Designing a minibinder for a Psychrobacter DUF523 protein

How does a small helical protein cover a surface where greasy side chains lie among charged groups and exposed backbone? It has to shield the hydrocarbon from water while finding partners for the polar atoms it buries. Here that problem falls to a 64-residue minibinder, and the target is a DUF523 domain-containing protein from Psychrobacter. All structures and binding outcomes below are computed, not measured.

Target sequence: MVANNAKEALLVSACLLGQRVRYDGGHAQLADNELLTQLRSKFTVIAICPEILGGLATPRPAAEIQQRGGGIEVVDCAGQSVSAAFIKGAEQASIIAQQQQVTRALLKSKSPSCGRGLIYDGSFTSQLCQGDGITVQHLQALGIEVYHEGEIGLLLDDN

Starting binder: SYNFFYEVIKEEGLDEEDQEIFMEFIFELFANDPEMRRLYNEDPEEFKERFRERFLRYLPEKKQ

Computed backbone of the complex, before any changes:
Amino acid sequence: MVANNAKEALLVSACLLGQRVRYDGGHAQLADNELLTQLRSKFTVIAICPEILGGLATPRPAAEIQQRGGGIEVVDCAGQSVSAAFIKGAEQASIIAQQQQVTRALLKSKSPSCGRGLIYDGSFTSQLCQGDGITVQHLQALGIEVYHEGEIGLLLDDN
Amino acid sequence: SYNFFYEVIKEEGLDEEDQEIFMEFIFELFANDPEMRRLYNEDPEEFKERFRERFLRYLPEKKQ
């Protein structure tokens, strides 16, 4: 008889958990503490911040993804390319996800690393476009489903 | 090289509580220690040595 009912691992953006890892030194903690309690009850929560795992400081200049000459580049608002750091962070997040057998992630919306479906368009003018953050692209290539903070109900209600 | 954080988790046998403390340590370290960020980016072997030593001291103090 097997009695082990280990909880599913869920990859979660550290800023949604209250960690002060955002580019401006802030967080994006979920306003409803009951949601966090429910998430931790249902899942083994594994916190990541791909930008920190890529070696970037907190605080740091804001960054956006730019399309250039058929390629993608992540550029900060001071004009420096931070693509290498974003890729390193996405690779670290992917390794953690594979080793923890993660199949789903809850990631911060609109982030150039963690945004799914909508991201800023690279003009630094608060304009959105269709697209995925660098970490989302890596995780989706592994078949991992990505949810944002507005979709937590879908994670909690699936049976 | 790019497996370092997960290798520490596995080698030290960190349970779920320990892993939460581990991630807090990483974030505090990177926010507060520019030399450790530099080592992470420029000298990963030295980073690994110093990170492991510092984390293993941090973990017992945090759990009390």
């Amino acid at each position: 008889m097997v009695a082990n009912n280990a909880k599913e691992a869920l990859l979660v953006s550290a800023c949604l958990l209250g960690q002060r890892v955002r580019y401006d030194g802030g967080h994006a903690q979920l306003a409803d503490n009951e949601l966090l309690t429910q998430l931790r009850s249902k899942f083994t929560v594994i916190a990541i911040c791909p930008e920190i795992l890529g070696g970037l400081a907190t605080p740091r200049p804001a960054a956006e993804i730019q399309q250039r000459g058929g390629g993608i580049e992540v550029v900060d608002c001071a004009g420096q390319s931070v693509s290498a750091a974003f890729i390193k962070g996405a690779e670290q997040a992917s390794i953690i996800a594979q080793q923890q057998q993660v199949t789903r992630a809850l990631l911060k919306s609109k982030s150039p690393s963690c945004g799914r479906g909508l991201i800023y368009d690279g003009s630094f003018t608060s304009q959105l476009c269709q697209g995925d953050g660098i970490t989302v692209q890596h995780l989706q290539a592994l078949g991992i489903e990505v949810y944002h903070e507005g979709e937590i109900g879908l994670l909690l209600d699936d049976n | 090289s790019y497996n370092f954080f997960y290798e520490v988790i596995k080698e030290e046998g960190l349970d779920e509580e320990d892993q939460e403390i581990f991630m807090e340590f990483i974030f505090e370290l990177f926010a507060n220690d520019p030399e450790m960020r530099r080592l992470y980016n420029e000298d990963p072997e030295e980073f690994k040595e110093r990170f492991r030593e510092r984390f293993l001291r941090y973990l017992p103090e945090k759990k009390q």

Substitutions are always in the binder. Each round builds on the running best, initially the starting design, and is judged against it.

1. What is the verdict on proline in place of Glu20 with lysine in place of Arg37: a help, a hindrance, or neither? A hindrance to predicted binding. Glu20 ordinarily forms a salt bridge with target Arg40, and Arg37 rests against target Ala57. The variant has no reliable placement on the target. Proline removes a charge and may distort the second helix, but either substitution could be responsible.

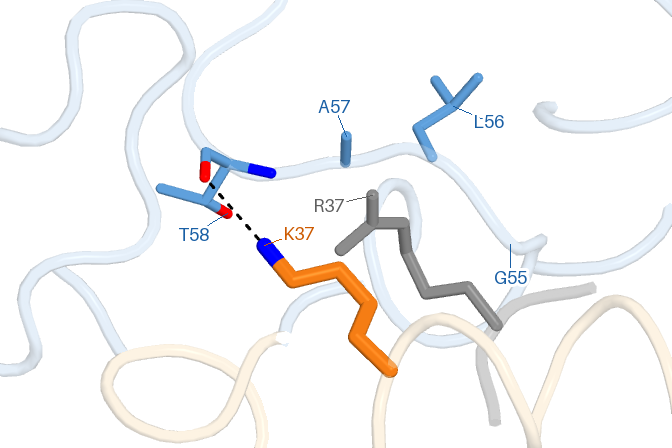
Lysine (orange) in place of Arg37 (gray), with target residues Gly55 to Thr58 in blue. Only one of the repeated predictions is pictured each time, with dashes for its possible hydrogen bonds; the text goes by what most predictions agree on, which may be fewer bonds.

2. Would phenylalanine in place of both Leu14 and Tyr40 hurt the binder's grip? Yes, it is predicted to weaken binding. Leu14, in a loop, has no lasting target contact, whereas Tyr40, in the third helix, lies against target Leu53, Gly55 and Lys88 and hydrogen-bonds to the Leu53 backbone. Losing its hydroxyl may be why no convincing complex emerges.

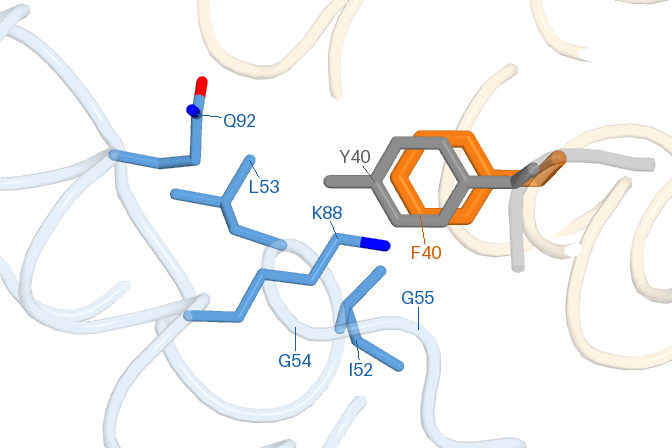
Phenylalanine in place of Tyr40, beside target Leu53, Gly55 and Lys88.

3. Asparagine in place of Tyr2 and arginine in place of Glu20: keep or toss? Toss; modelled binding worsens, and the binder's position becomes uncertain. Tyr2 bonds to target Gln92 through its backbone, which asparagine also has. The likelier trouble is at position 20, where a positive charge would now face target Arg40.

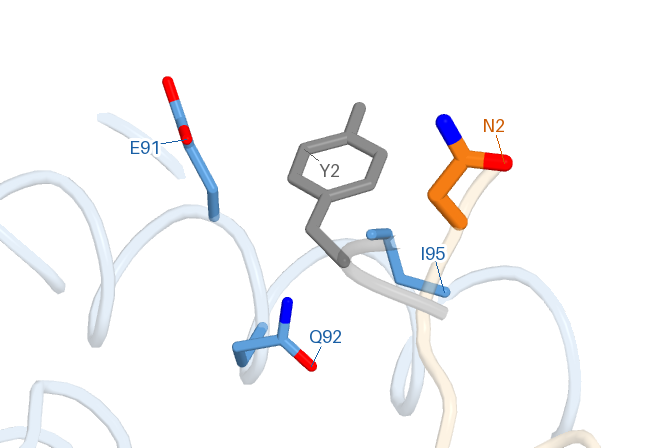
Asparagine in place of Tyr2, overlaid on the earlier pose near target Glu91, Gln92 and Ile95.

4. Would asparagine in place of Phe22 with glycine in place of Phe27 be a gain or a loss? A large predicted gain, and both enter the running best. Phe27, in the second helix, had contacted target Ala14, Gln19, Val21, Cys49 and Ile52. Now the binder shifts, and Gly27 makes a hydrogen bond with target Thr58, backbone to backbone. Binder Glu20 gains target Ala47, and binder Met23 gains target Ala14 and Gln19, although contacts with target Ile95 and Ala57 and a bond to its Gln99 are lost. Position 22, previously without a steady partner, only grazes target Gln19. Removing the ring at 27 plausibly lets the helix approach more closely, though the two substitutions are not separated here.

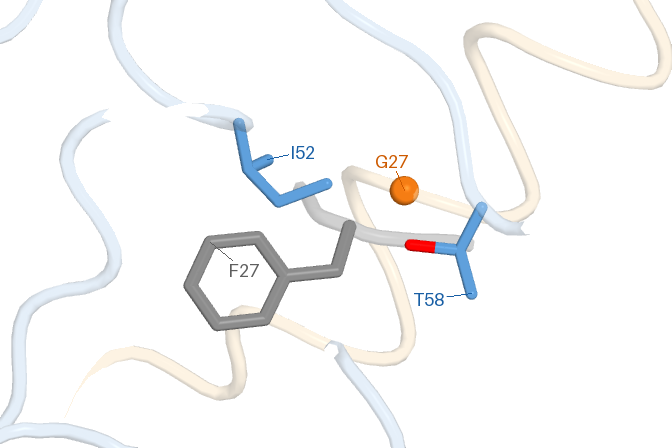
Glycine in place of Phe27 near target Ile52 and Thr58, with the old binder overlaid on the new pose.

5. Does phenylalanine in place of Asn22, with proline in place of Ile26, help or hurt? It hurts, by prediction. Position 22 still brushes target Gln19 and position 26 still meets target Ile52, but binder Glu20 loses target Ala47. Proline lacks the backbone hydrogen that a helix uses, so it may unsettle this stretch.

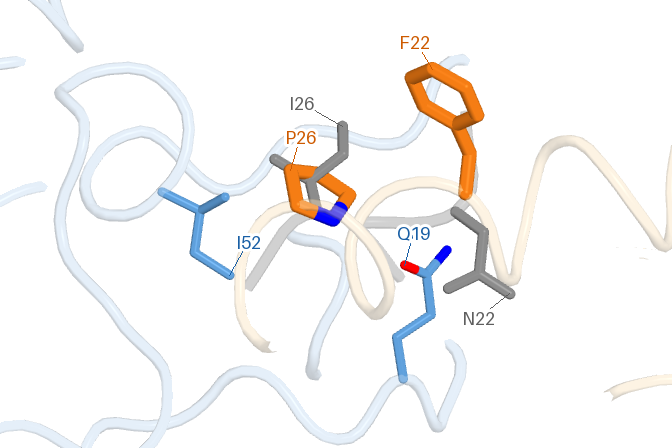
Proline in place of Ile26 and phenylalanine in place of Asn22, with target Gln19 and Ile52.

6. Is phenylalanine in place of both Tyr6 and Val8 a help, a hindrance, or neither? Neither, really: computed binding is similar, and the running best stands. In the first helix, Tyr6 skims target Gln99 and Gln100, while Phe6 settles against target Ile46, Ile96 and Gln100. Position 8 stays off the interface. Binder Ser1 gains target Ile95 as binder Phe30 loses target Leu56, so the changes may cancel.

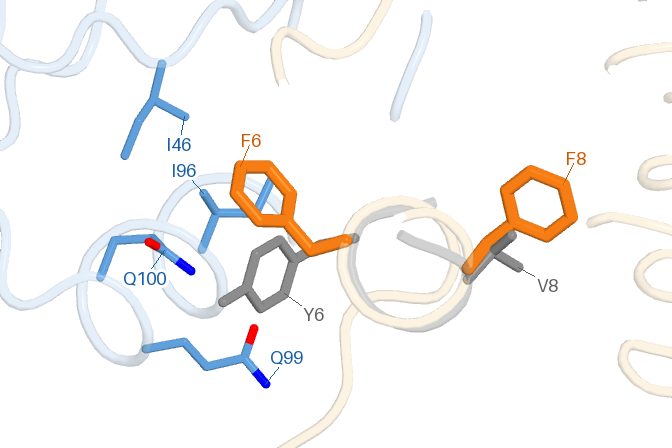
Phenylalanine in place of Tyr6 and Val8, with target Ile46, Ile96, Gln99 and Gln100.

7. Would glutamine in place of Gly27 with serine in place of Asn41 hurt the grip? Yes, weaker binding is expected. Gln27 leans on target Ile52 and Thr58, but the backbone bond is gone, and binder Phe30 leaves target Ile52 and Leu56. The shorter Ser41 scarcely reaches target Lys88, to which Asn41 hydrogen-bonds. New contacts elsewhere apparently fail to compensate.

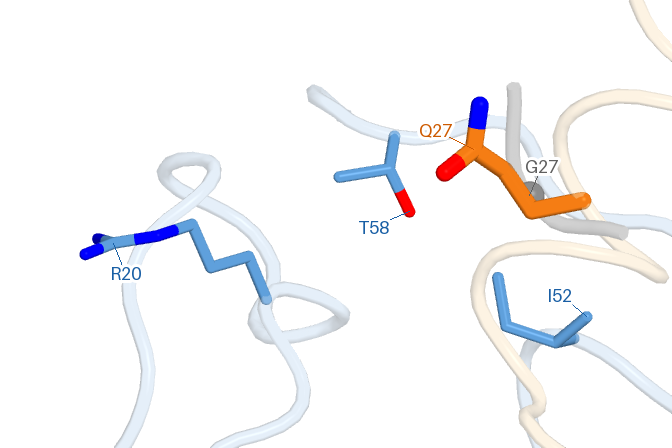
Glutamine in place of Gly27, beside target Arg20, Ile52 and Thr58.

8. Glutamine in place of Asn3 and histidine in place of Ile21: keep or toss? Toss; predicted binding is far worse, with no dependable pose. Asn3 hydrogen-bonds to target Gln92 and sits against target Ile96, while Ile21 only grazes target Gln19 and Ala47. These modest contacts do not readily explain so large a drop.

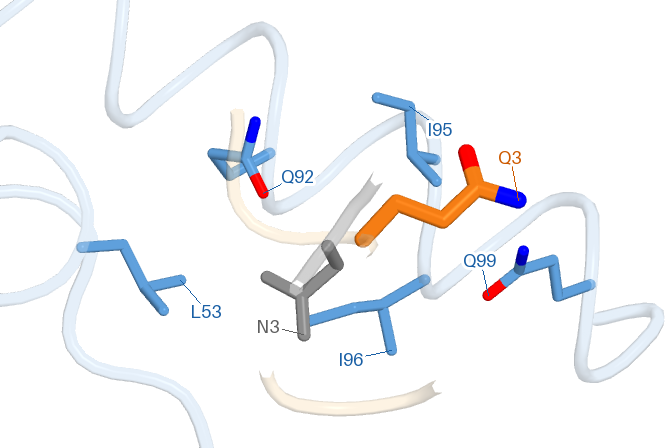
Glutamine in place of Asn3, overlaid on the earlier pose near target Gln92, Ile95 and Ile96.

9. Would tryptophan in place of Ala31 with valine in place of Arg37 be a gain or a loss? A large computed loss, leaving the binder's placement unresolved. Ala31 lightly touches target Ala57 and Thr58, where tryptophan may be too bulky. Valine, for its part, cannot reproduce the hydrogen bond from Arg37 to the backbone of target Gly55.

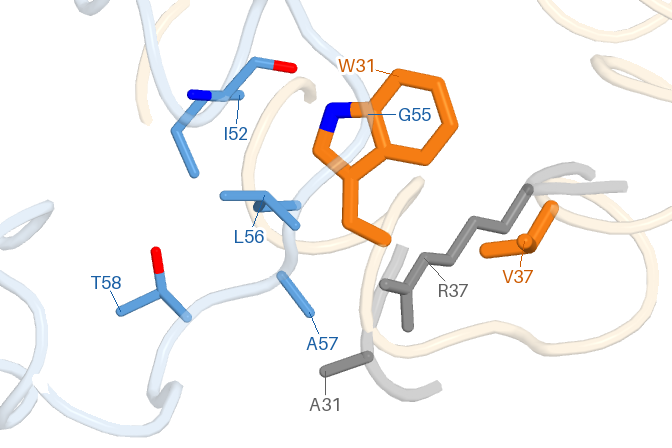
Tryptophan in place of Ala31 and valine in place of Arg37, overlaid on the earlier pose beside target Gly55 to Thr58.

10. Does tryptophan in place of Tyr6, with valine in place of Ile26, help or hurt? Neither, in the prediction, so neither is carried forward. Trp6 trades light contact with target Gln99 and Gln100 for target Ile46 and Ile96, and Val26 keeps hold of target Ile52. As in round 6, more hydrophobic contact at position 6 brings no evident advantage.

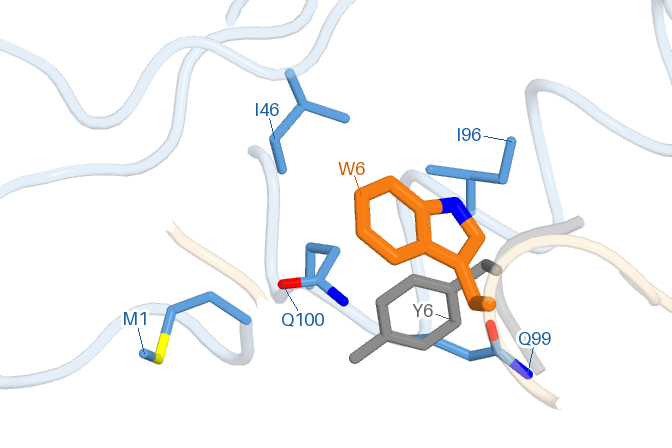
Tryptophan in place of Tyr6, with target Ile46, Ile96, Gln99 and Gln100.

11. What is the verdict on asparagine in place of Phe4 with glutamine in place of Tyr40? A hindrance to modelled binding. Neither residue at position 4 engages the target steadily. Gln40 preserves the bond to the target Leu53 backbone and still touches target Lys88, but no longer lies against Leu53 or Gly55. The ring may therefore matter, although Phe4 could also support the binder's own fold.

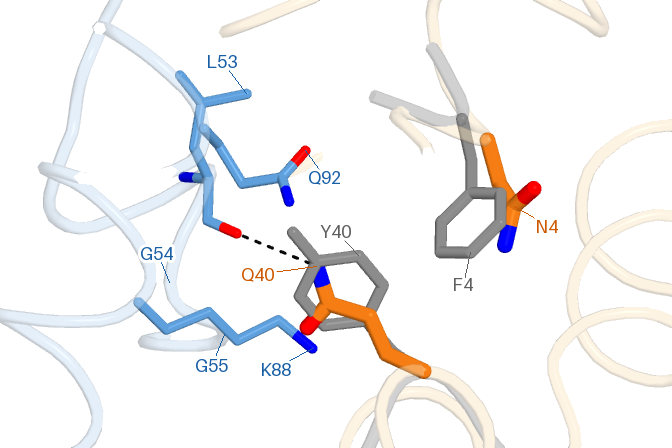
Glutamine in place of Tyr40 and asparagine in place of Phe4, with target Leu53, Gly55 and Lys88.

12. Would phenylalanine in place of Asn22 with aspartate in place of Asn41 hurt the grip? No, it is predicted to improve it greatly, and this becomes the running best. Asp41 turns a hydrogen bond with target Lys88 into a salt bridge, while Phe22 has no regular target partner. Binder Gln19 gains a bond to the backbone of target Ala47, and binder Glu20 reaches target Leu17, though backbone bonds from binder Met23 and Tyr40 lapse. The charge pair is an attractive explanation, but the restored phenylalanine may contribute indirectly.

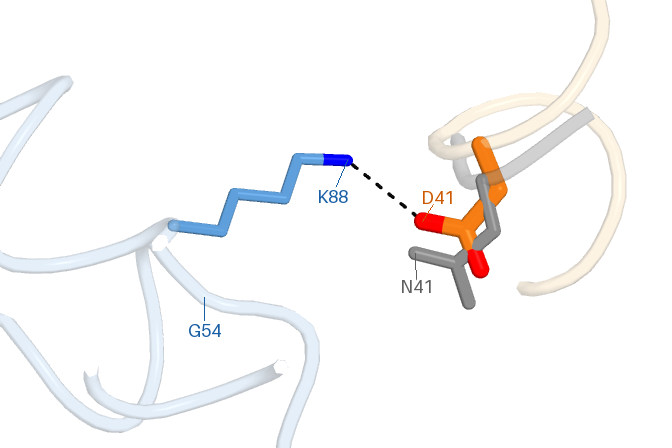
Aspartate in place of Asn41, beside target Gly54 and Lys88.

13. Histidine in place of Ile21 and isoleucine in place of Met23: keep or toss? Toss; computed binding worsens. Met23 nestles among target Ala14, Ile48, Cys49, Ile52 and Leu53. Ile23 retains the two isoleucines but exchanges the rest for target Val21 and Ala47, suggesting that a branched side chain cannot follow methionine's path. Position 21 also loses its contact with target Gln19.

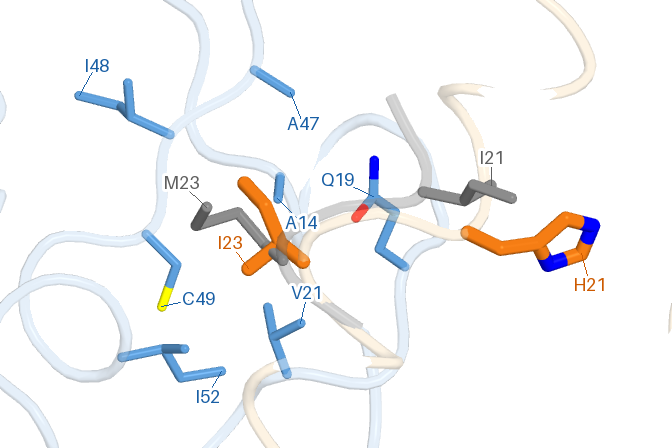
Isoleucine in place of Met23 and histidine in place of Ile21, with target Ala14, Gln19, Ile48 and Ile52.

14. Would tryptophan in place of Met23 with histidine in place of Ala31 be a gain or a loss? A predicted loss. Trp23 touches target Gln19, Ile52 and Leu53 but gives up Ala14, Ile48 and Cys49, perhaps being too broad for methionine's space. His31 makes fuller contact than alanine, along target Ala57 to Pro59, yet binder Phe5 and Gln19 come away from target Leu53 and Ala47, respectively.

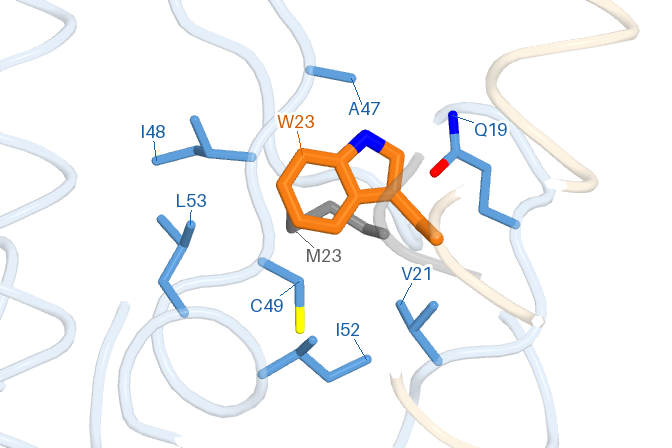
Tryptophan in place of Met23, among target Gln19, Ile48, Cys49, Ile52 and Leu53.

15. Does lysine in place of Glu20, with serine in place of Ile26, help or hurt? It hurts predicted binding badly, and no trustworthy pose remains. Lysine reverses the charge that pairs with target Arg40, while serine puts a small polar group where isoleucine covers target Ile52. Either could account for the drop.

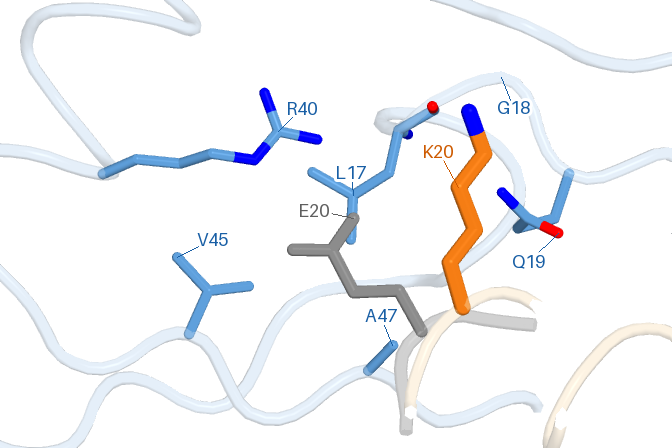
Lysine in place of Glu20, overlaid on the earlier pose near target Leu17, Arg40 and Ala47.

16. Is glutamate in place of Asn3 with phenylalanine in place of Tyr40 a help, a hindrance, or neither? A major hindrance, as modelled. Position 3 moves from target Ile96 to Ile95. Phe40 lies against target Gly54, Gly55 and Lys88 but loses both the packing and the hydrogen bond with target Leu53. This echoes round 2 and points toward the hydroxyl, without isolating it.

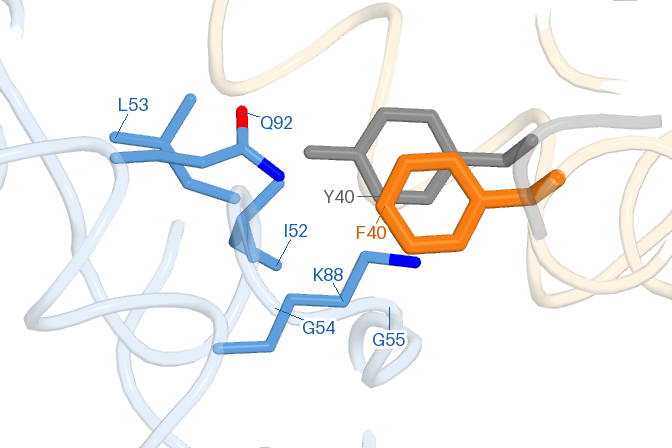
Phenylalanine in place of Tyr40, with target Leu53, Gly54, Gly55 and Lys88.

17. Would glutamine in place of both Ser1 and Gly27 hurt the grip? Yes, much weaker binding is predicted. Position 1 loosens its contact with target Ile95. Gln27 hydrogen-bonds to target Thr58 and the Arg20 backbone and touches target Val21 and Ile52, but glycine's backbone-to-backbone bond disappears, and binder Gln19 and Glu20 lose target Ala47 and Leu17, respectively. A side chain can apparently gain contacts at its neighbors' expense.

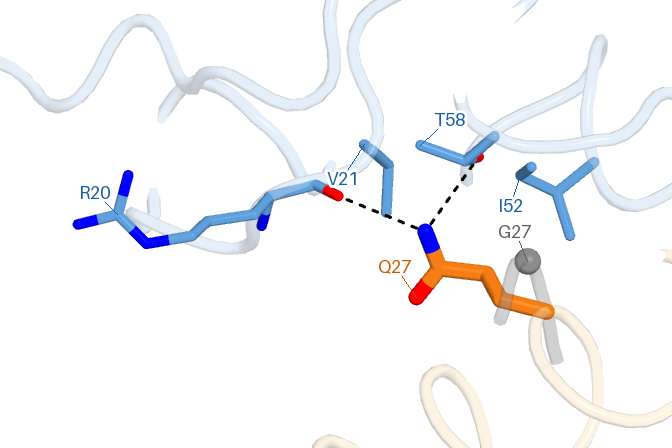
Glutamine in place of Gly27, among target Arg20, Val21, Ile52 and Thr58.

The best design overall comes from round 12 and is predicted to bind far better than the start. With Phe22 restored, it differs only by glycine in place of Phe27 and aspartate in place of Asn41.

Final binder: SYNFFYEVIKEEGLDEEDQEIFMEFIGELFANDPEMRRLYDEDPEEFKERFRERFLRYLPEKKQ

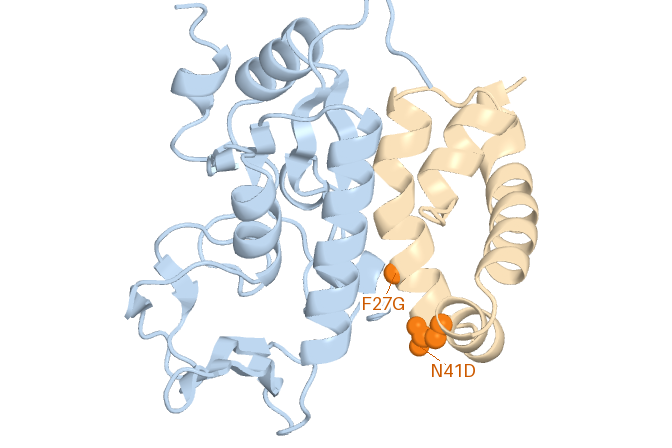
The final complex, with the target pale blue, the binder pale orange and the side chains that differ from the start as orange spheres.

So what does this target want from a binder? The predictions favor a second helix that fits closely, with flexible methionine at 23 in the target's hydrophobic patch, isoleucine or valine at 26 and phenylalanine at 30 against target Ile52, and glycine at 27 beside the target Thr58 backbone. Around that center they favor acidic side chains at 20 and 41, facing target Arg40 and Lys88, and tyrosine at 40, offering both ring and hydroxyl to target Leu53. Binder Arg37 adds a hydrogen bond to the target Gly55 backbone, while position 6 appears to accept different aromatic rings.

The predictions disfavor proline in the second helix, positive charge at 20, isoleucine or tryptophan at 23, serine at 26, bulk at 27, and loss of either the ring or the hydroxyl at 40. Because the substitutions come in pairs, each of these preferences remains an inference.